# Substitutions in a minibinder against a bacterial family 1 glycosyl transferase

The target was a bacterial protein of glycosyl transferase family 1.

Target sequence: MKIAYVAVKGLPKGGGIEKVTEELGSRLVAKGHEVVVYSSRDYGTCGGTYKGMEIRAVPSINTKTLHKLSICYNATIDVLRSSDIDLVHVHAVGPSAFSIFPRLKGIPTVVQTHGLEWKRDKWGLIGKTFLRLSDYSVAYFPNKATSVSKVQKKYYEDRFGREVVYIPNGVSPTQHRAPNWIIEKGLMPGKFIFFAARLVEEKGAHYLIRAFRALKTDMKLVIAGDAAHSEGYKAHLKELAGEDARIIFPGFVTGAPMEELFSNAYLFCLPSTVEGLPVALLEAMNYGNCCVSSDIPENLEAAGEHGYVFRNRDVNDLRRVLGDLIVNPDKVMVKRKAAQEHVRRNYSWDSVADQFEELYMSLVKKNSVMTACAGMS

Starting binder sequence: SPKEEEIEEIIDGIVDGLENGDFSDEQRKVALNILRIYEEMKESGNLEMVLFYLIFSYHVLLNFV

Folding the sequences together gives this model.
Amino acid sequence: MKIAYVAVKGLPKGGGIEKVTEELGSRLVAKGHEVVVYSSRDYGTCGGTYKGMEIRAVPSINTKTLHKLSICYNATIDVLRSSDIDLVHVHAVGPSAFSIFPRLKGIPTVVQTHGLEWKRDKWGLIGKTFLRLSDYSVAYFPNKATSVSKVQKKYYEDRFGREVVYIPNGVSPTQHRAPNWIIEKGLMPGKFIFFAARLVEEKGAHYLIRAFRALKTDMKLVIAGDAAHSEGYKAHLKELAGEDARIIFPGFVTGAPMEELFSNAYLFCLPSTVEGLPVALLEAMNYGNCCVSSDIPENLEAAGEHGYVFRNRDVNDLRRVLGDLIVNPDKVMVKRKAAQEHVRRNYSWDSVADQFEELYMSLVKKNSVMTACAGMS
Amino acid sequence: SPKEEEIEEIIDGIVDGLENGDFSDEQRKVALNILRIYEEMKESGNLEMVLFYLIFSYHVLLNFV
Repeated sequence: MKIAYVAVKGLPKGGGIEKVTEELGSRLVAKGHEVVVYSSRDYGTCGGTYKGMEIRAVPSINTKTLHKLSICYNATIDVLRSSDIDLVHVHAVGPSAFSIFPRLKGIPTVVQTHGLEWKRDKWGLIGKTFLRLSDYSVAYFPNKATSVSKVQKKYYEDRFGREVVYIPNGVSPTQHRAPNWIIEKGLMPGKFIFFAARLVEEKGAHYLIRAFRALKTDMKLVIAGDAAHSEGYKAHLKELAGEDARIIFPGFVTGAPMEELFSNAYLFCLPSTVEGLPVALLEAMNYGNCCVSSDIPENLEAAGEHGYVFRNRDVNDLRRVLGDLIVNPDKVMVKRKAAQEHVRRNYSWDSVADQFEELYMSLVKKNSVMTACAGMS
Repeated sequence: SPKEEEIEEIIDGIVDGLENGDFSDEQRKVALNILRIYEEMKESGNLEMVLFYLIFSYHVLLNFV
């Protein structure tokens, strides 16, 4: 079948939606489907083919509030003019309103949600109306919506009484990297605690810094990430760290350095207070890390019994858990393999692609029956 | 209510177009899909969102299909 992806800024480009599109779309092409990705002319590849996917670059208005809206609008027009699109897949809650157009034209339509994160304050009057629709458009406009977590699935089903299909994101295969860059940073293999996320209050790095400073240990703490829109919070984290030379802020880290951090950490800690799907936690587990997370439902779902937990927002409980694990390496080692097996079994991109293919095939098959029945009247 | 009356007017207009109007085959398909989604969405109890959906969808039907 020919599948159109809408609400993507561009490929290859950094971002969760773009990563999902690349991983899912390339696997659907390998399964024999045609995949079309609508993207901005001003970001990523401008037309052509990327990993077997057709890139259809469309005009966009390059402002914070209109960029995604204009891409979705122009993509939708092209989809409606195309006679060969079998299914439309729209990413995220905000853009989900655009699923109404292909749905009204009888094109099978899927909305994939990526969390409950939506920015209502960036919209004017028309935008505010679309934000009021966003909760309803996920539930009613597409043929099916998907959620990345069972917690999120339950939220939509309880609110609207309509089925939402659970299909998580995958994690990429990992490659262990021997220490090189980390040695230059003064880190020894197995002698640091690792955190990686955006430096925003909801990721909770301040809980980890406060807990770590209360520990008497020769371990280092690595706080990887940056704060594009939270510079005050980043400064606060550095104030909390004070003159503690054990705490290292490498900034935004990618590629081989990031792989070295995941490969060589003693444990990984995600003290988040809000998550849709805790991708960093799943990545750490896929590298075979022992993971410590807050007990929020999303982290419990992802890690479950395959990691350790502390009470959300509880610095003293986090200190207690970390202190115990630092002096008990056997407790750390027992979780490493279990975490990796859990993620590889339940969060593979191959399994995600199979589940989406099954969903797509069911919607296209059901639509063919309905079209035949309407044609007989 | 005024919103319920507007909803009824739009629904009546769509139904009249299906029964007595000059809808093309494509317009008939779209009109039936508007009504199908309406039947699901009215269960939400949010008249404002139902009305907005219908105003927008009927405009699409008449001007872009």

All structures were predicted, and every binding outcome was inferred from them rather than measured.

## M41L/S44T

In the starting design, the first incumbent, M41 and S44 of binder helix 2 both rested against target Y136 and Y140. Following M41L/S44T, predicted binding to the target was reduced. The variant could not be placed reliably and was set aside. Branched side chains may have fitted poorly against the tyrosines, but neither substitution was tested alone.

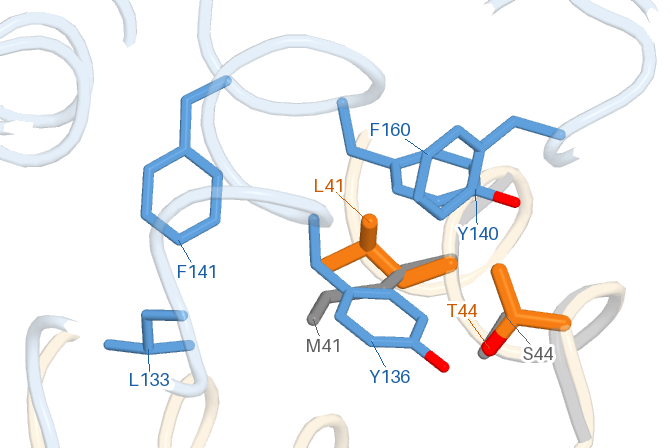
M41L/S44T laid onto the incumbent's pose near target Y136 and Y140, with old side chains gray, new ones orange and target residues blue. Only one of the repeated predictions is pictured each time, with dashes for its possible hydrogen bonds; the discussion ignores those that don't recur across predictions.

## K29E

Binder K29, in helix 2, formed a hydrogen bond to the backbone of target K105. Model output for K29E indicated essentially unaltered binding, and the incumbent stayed. E29 only grazed target L104, K105 and G106, suggesting that the lost hydrogen bond had contributed little.

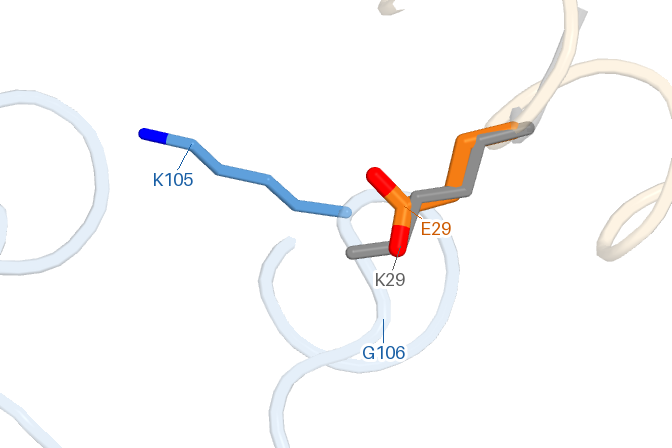
K29E beside target K105 and G106.

## E26Y/K29E

This design paired K29E with a substitution at E26, a helix 2 residue in marginal contact with target K105. Upon E26Y/K29E, the complex was predicted to form less readily, and the pair was dropped. No dependable binding geometry emerged. Because K29E alone had been neutral, the tyrosine was the likelier cause, perhaps through removal of a negative charge near the target lysine.

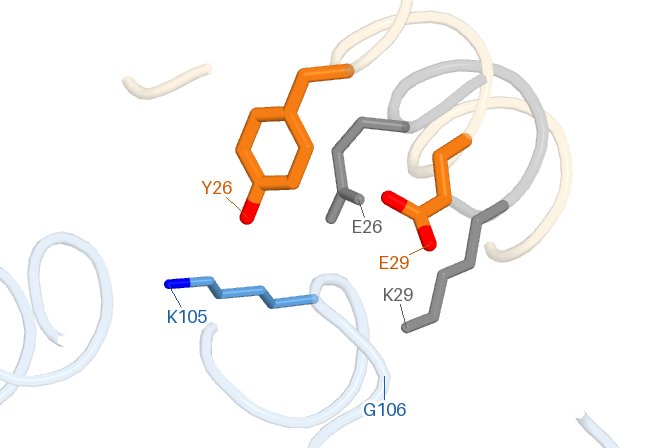
E26Y/K29E beside target K105 and G106.

## N33I/F56M

Binder N33, in helix 2, lay against target L104 and hydrogen-bonded to its backbone, while F56, in helix 3, contacted target F101. Following N33I/F56M, modelled binding was reduced, so the incumbent stood. The new contacts were uncertain. An isoleucine side chain cannot make the asparagine's hydrogen bond, although that effect could not be separated from the change at position 56.

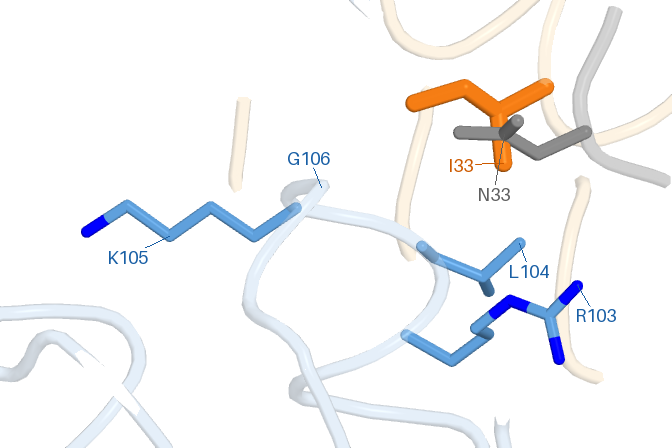
N33I with target R103, L104, K105 and G106.

## I37Q/Y53I

Binder I37, in helix 2, touched target R103, and Y53, in helix 3, sat against target I100 and F141. Model output for I37Q/Y53I showed impaired binding, and neither substitution was kept. The variant had no well-defined position on the target. Either the polar glutamine or the loss of the aromatic ring could have weakened nonpolar packing.

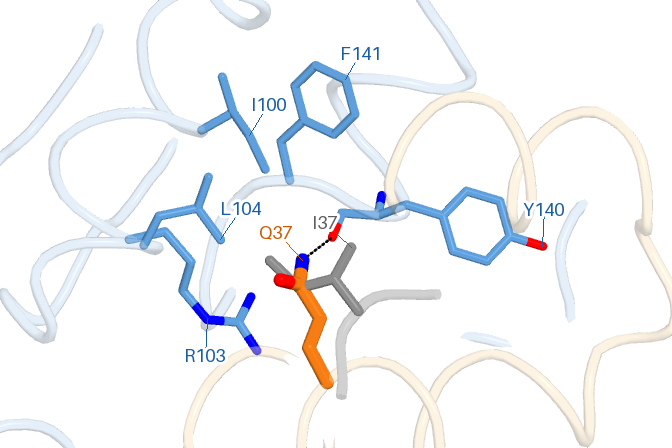
I37Q among target I100, R103, L104, Y140 and F141.

## V30Q/N46Y

Binder V30, in helix 2, contacted target L104, while the loop residue N46 leaned on target Y136 and hydrogen-bonded to it. Upon V30Q/N46Y, the complex was expected to form less readily, and the incumbent remained. The interface was not resolved with confidence. An amide beside the leucine or a bulky ring in the loop might have been responsible.

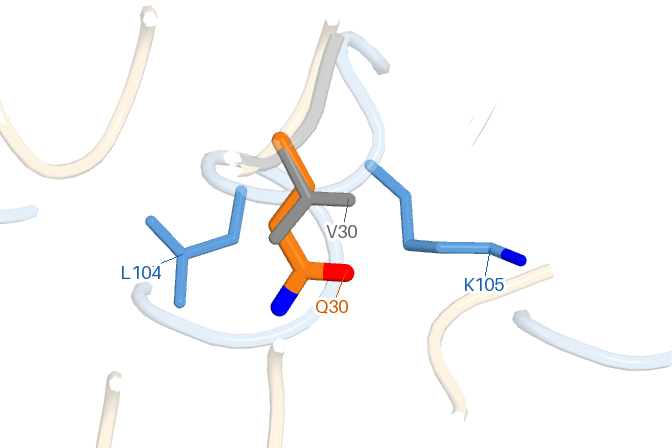
V30Q superimposed on the incumbent's pose, near target L104 and K105.

## N33F

Here binder N33, the hydrogen-bond partner of the target L104 backbone, was replaced alone. Following N33F, computed binding was reduced, and the design was discarded. Its placement was unreliable, but a plausible reason was that a large nonpolar ring could not satisfy the backbone group that the small amide had engaged.

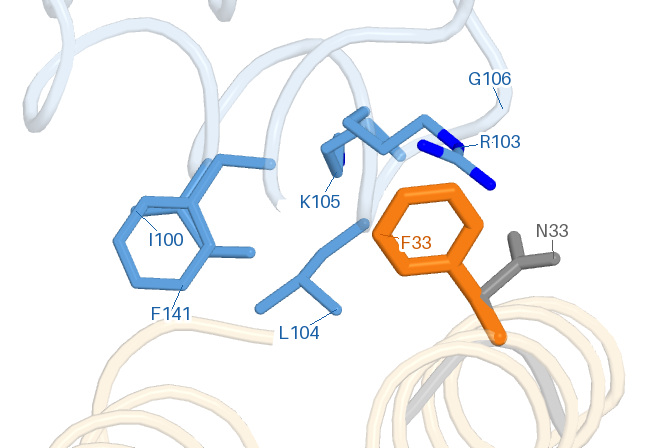
N33F laid onto the incumbent's pose, near target R103, L104, K105 and G106.

## F52R/F56A

In binder helix 3, F52 lay against target T129 and L133, and F56 against target F101. Model output for F52R/F56A pointed to impaired binding, leaving the incumbent in place. No trustworthy contacts could be assigned. The pair introduced a charge and removed aromatic surface opposite a largely nonpolar patch, and either change may have been costly.

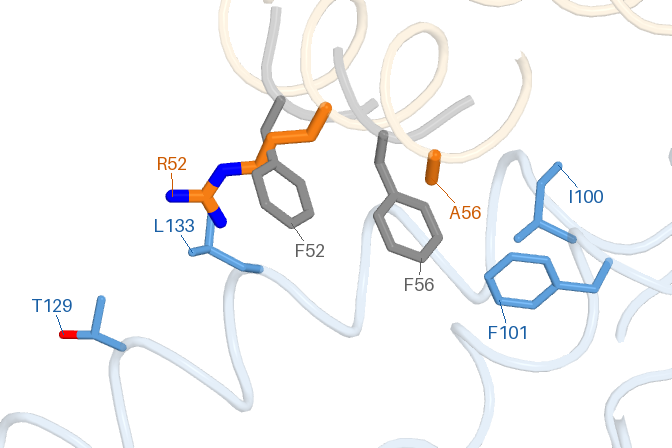
F52R/F56A with target I100, F101, T129 and L133.

## N33W

Tryptophan next replaced binder N33 at its contact with target L104. Upon N33W, the modelled complex formed less readily, and the asparagine was retained. The variant's orientation was uncertain. Tryptophan can donate a hydrogen bond, but its bulky indole probably could not present the donor where asparagine had.

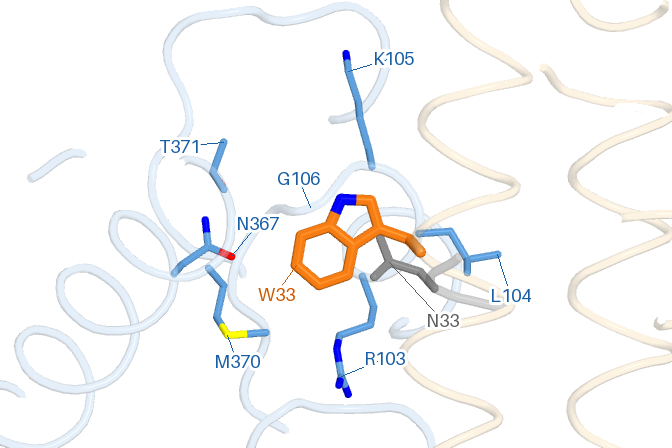
N33W with target residues including R103, L104, K105 and G106.

## N46V

Binder N46 had both touched and hydrogen-bonded to target Y136 from the loop between helices 2 and 3. Following N46V, predicted binding was about the same, and the incumbent was kept. Valine has no polar group in its side chain, so the hydrogen bond may have been dispensable, although the lack of a reliable structure left this in doubt.

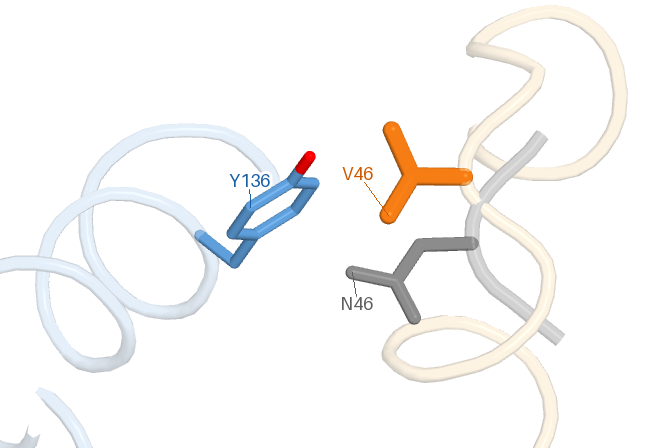
N46V beside target Y136.

## K29D

Aspartate replaced binder K29, whose side chain had reached the backbone of target K105. Model output for K29D indicated little change in binding, and the substitution was not adopted. Its contacts could not be established, but the result agreed with K29E in suggesting that position 29 tolerated charge reversal.

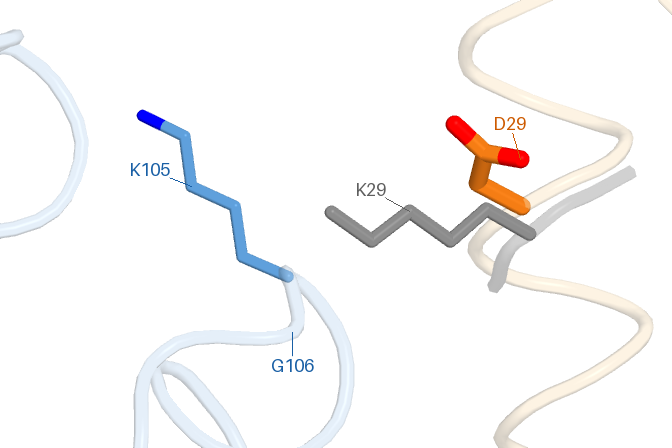
K29D beside target K105 and G106.

## M49F

Binder M49, in helix 3, lay against target R132, L133 and Y136. Upon M49F, the complex was predicted to form far more readily, and this design became the incumbent. F49 contacted target Y136 and F141, while the salt bridge from binder E48 to target R132 disappeared. A rigid ring probably suited this aromatic patch better than flexible methionine, enough to outweigh any cost of losing the ion pair.

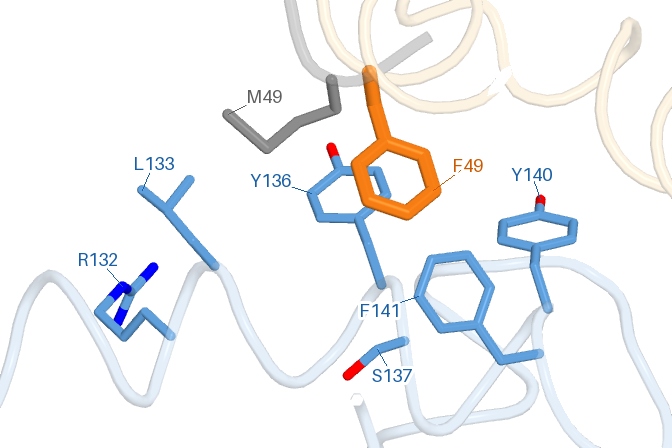
M49F among target R132, L133, Y136, S137, Y140 and F141.

## N33Q

With F49 in place, binder N33 still touched target L104 and hydrogen-bonded to its backbone. Following N33Q, modelled binding was reduced, and the M49F design stood. Q33 kept the packing contact but lost the hydrogen bond. Glutamine carries the same amide one methylene farther out, so this result, like those for phenylalanine and tryptophan, suggested that the site depended on asparagine's particular reach.

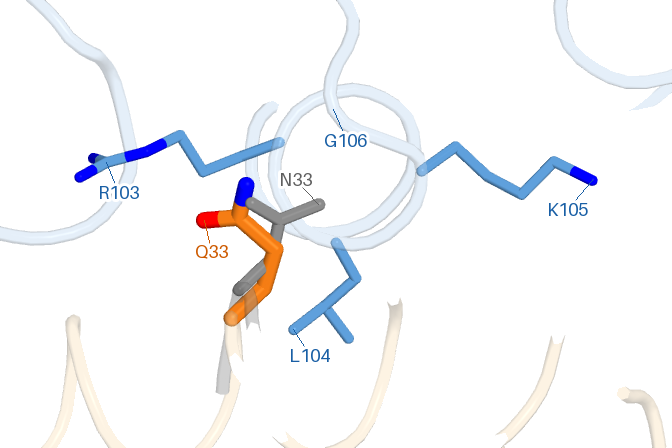
N33Q with target R103, L104, K105 and G106.

## V60F

In the incumbent, V60 of helix 3 only brushed target F101. Model output for V60F showed improved binding, making M49F/V60F the incumbent. F60 reached target L80, F101, L104 and K105. Target K105 also gained a salt bridge with binder E26 and a contact with binder V30, whereas binder F56 lost its contact with target F101. The larger side chain apparently covered nonpolar surface beyond the reach of valine.

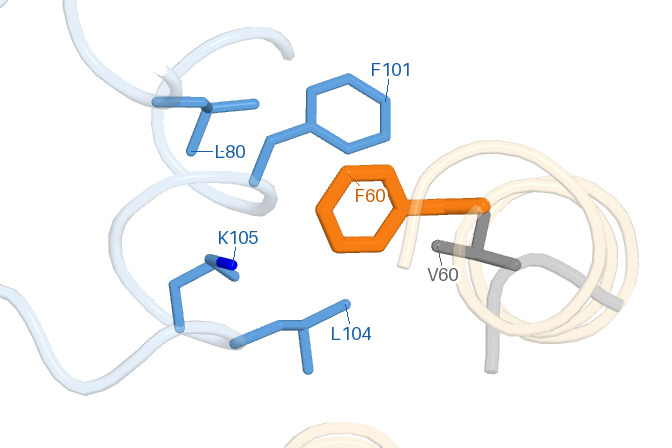
V60F among target L80, F101, L104 and K105.

## I37Q/F60Q

Binder I37 now contacted target I100 and R103, and binder F60 lay among target L80, F101, L104 and K105. Upon I37Q/F60Q, the complex was expected to form far less readily, and both substitutions were rejected. No convincing arrangement was obtained. Polar amides probably matched these largely hydrophobic surfaces poorly. Both designs containing I37Q had fared worse, but neither isolated its effect.

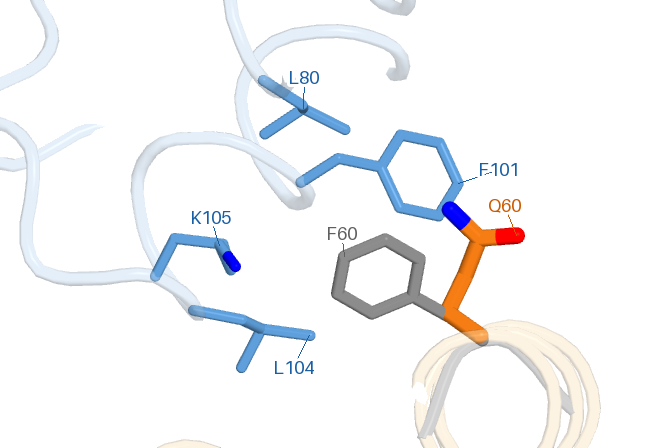
F60Q overlaid on the incumbent's pose, with target L80, F101, L104 and K105.

## M41V/F56I

In the incumbent, M41 of helix 2 touched target Y140 and F141, while F56 of helix 3 had no consistent partner on the target. Following M41V/F56I, predicted binding was enhanced, and both substitutions were carried forward. V41 made only glancing contact with target Y140, but I56 settled against target F101 and F141. Binder F52 gained contacts with target L133 and F141, and binder F64 with target I77. The smaller side chains may have let helix 3 seat more closely, though neither could be credited alone.

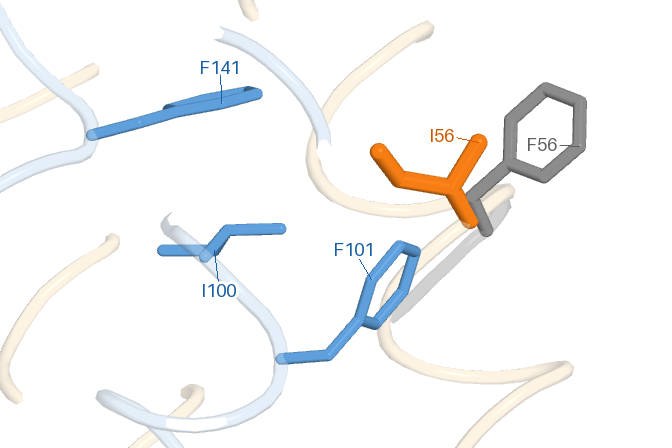
F56I with target I100, F101 and F141.

## M41V/M49F/F56I/V60F

The last incumbent was the best design overall. It was predicted to bind far better than the starting design, and its interface was modelled with confidence.

Final binder sequence: SPKEEEIEEIIDGIVDGLENGDFSDEQRKVALNILRIYEEVKESGNLEFVLFYLIISYHFLLNFV

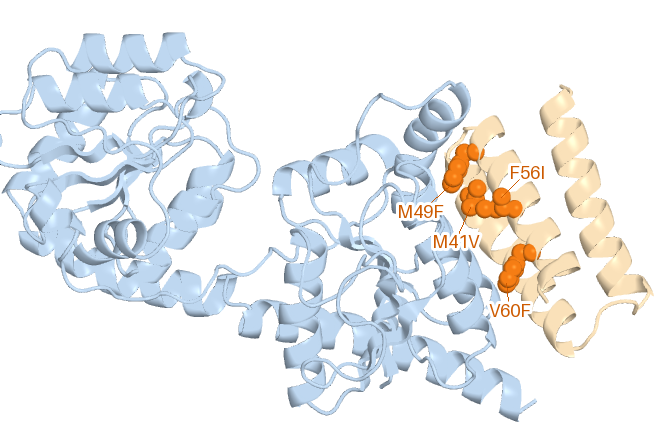
The whole final complex, with the target pale blue, the binder pale orange and the M41V/M49F/F56I/V60F side chains as orange spheres.

## What the predictions favored

The predictions favored a hydrophobic face along binder helix 3. The clearest evidence was for phenylalanine at position 49, which finally lay against target L133, Y136, S137, Y140 and F141, and at position 60, against target L80, F101, L104 and K105. Binder F52, Y53, I56 and F64 completed this face. Larger was not always better, since the smaller I56 and V41 were favored as a pair.

On helix 2, the preferred residue at position 33 was asparagine, hydrogen-bonded to the target L104 backbone. Nonpolar binder V30, I34 and I37 covered the surface around target I100 and L104. Binder E26 formed a salt bridge with target K105, and binder E40 with target R103 and R162, while binder S44 and N46 met target Y136. Positions 29 and 46 appeared to tolerate the single substitutions tried.

The predictions argued against longer or bulkier side chains at position 33 and, less directly, against tyrosine at position 26. On the evidence of paired substitutions only, they also disfavored polar or charged residues at the nonpolar positions 30, 37, 52 and 60.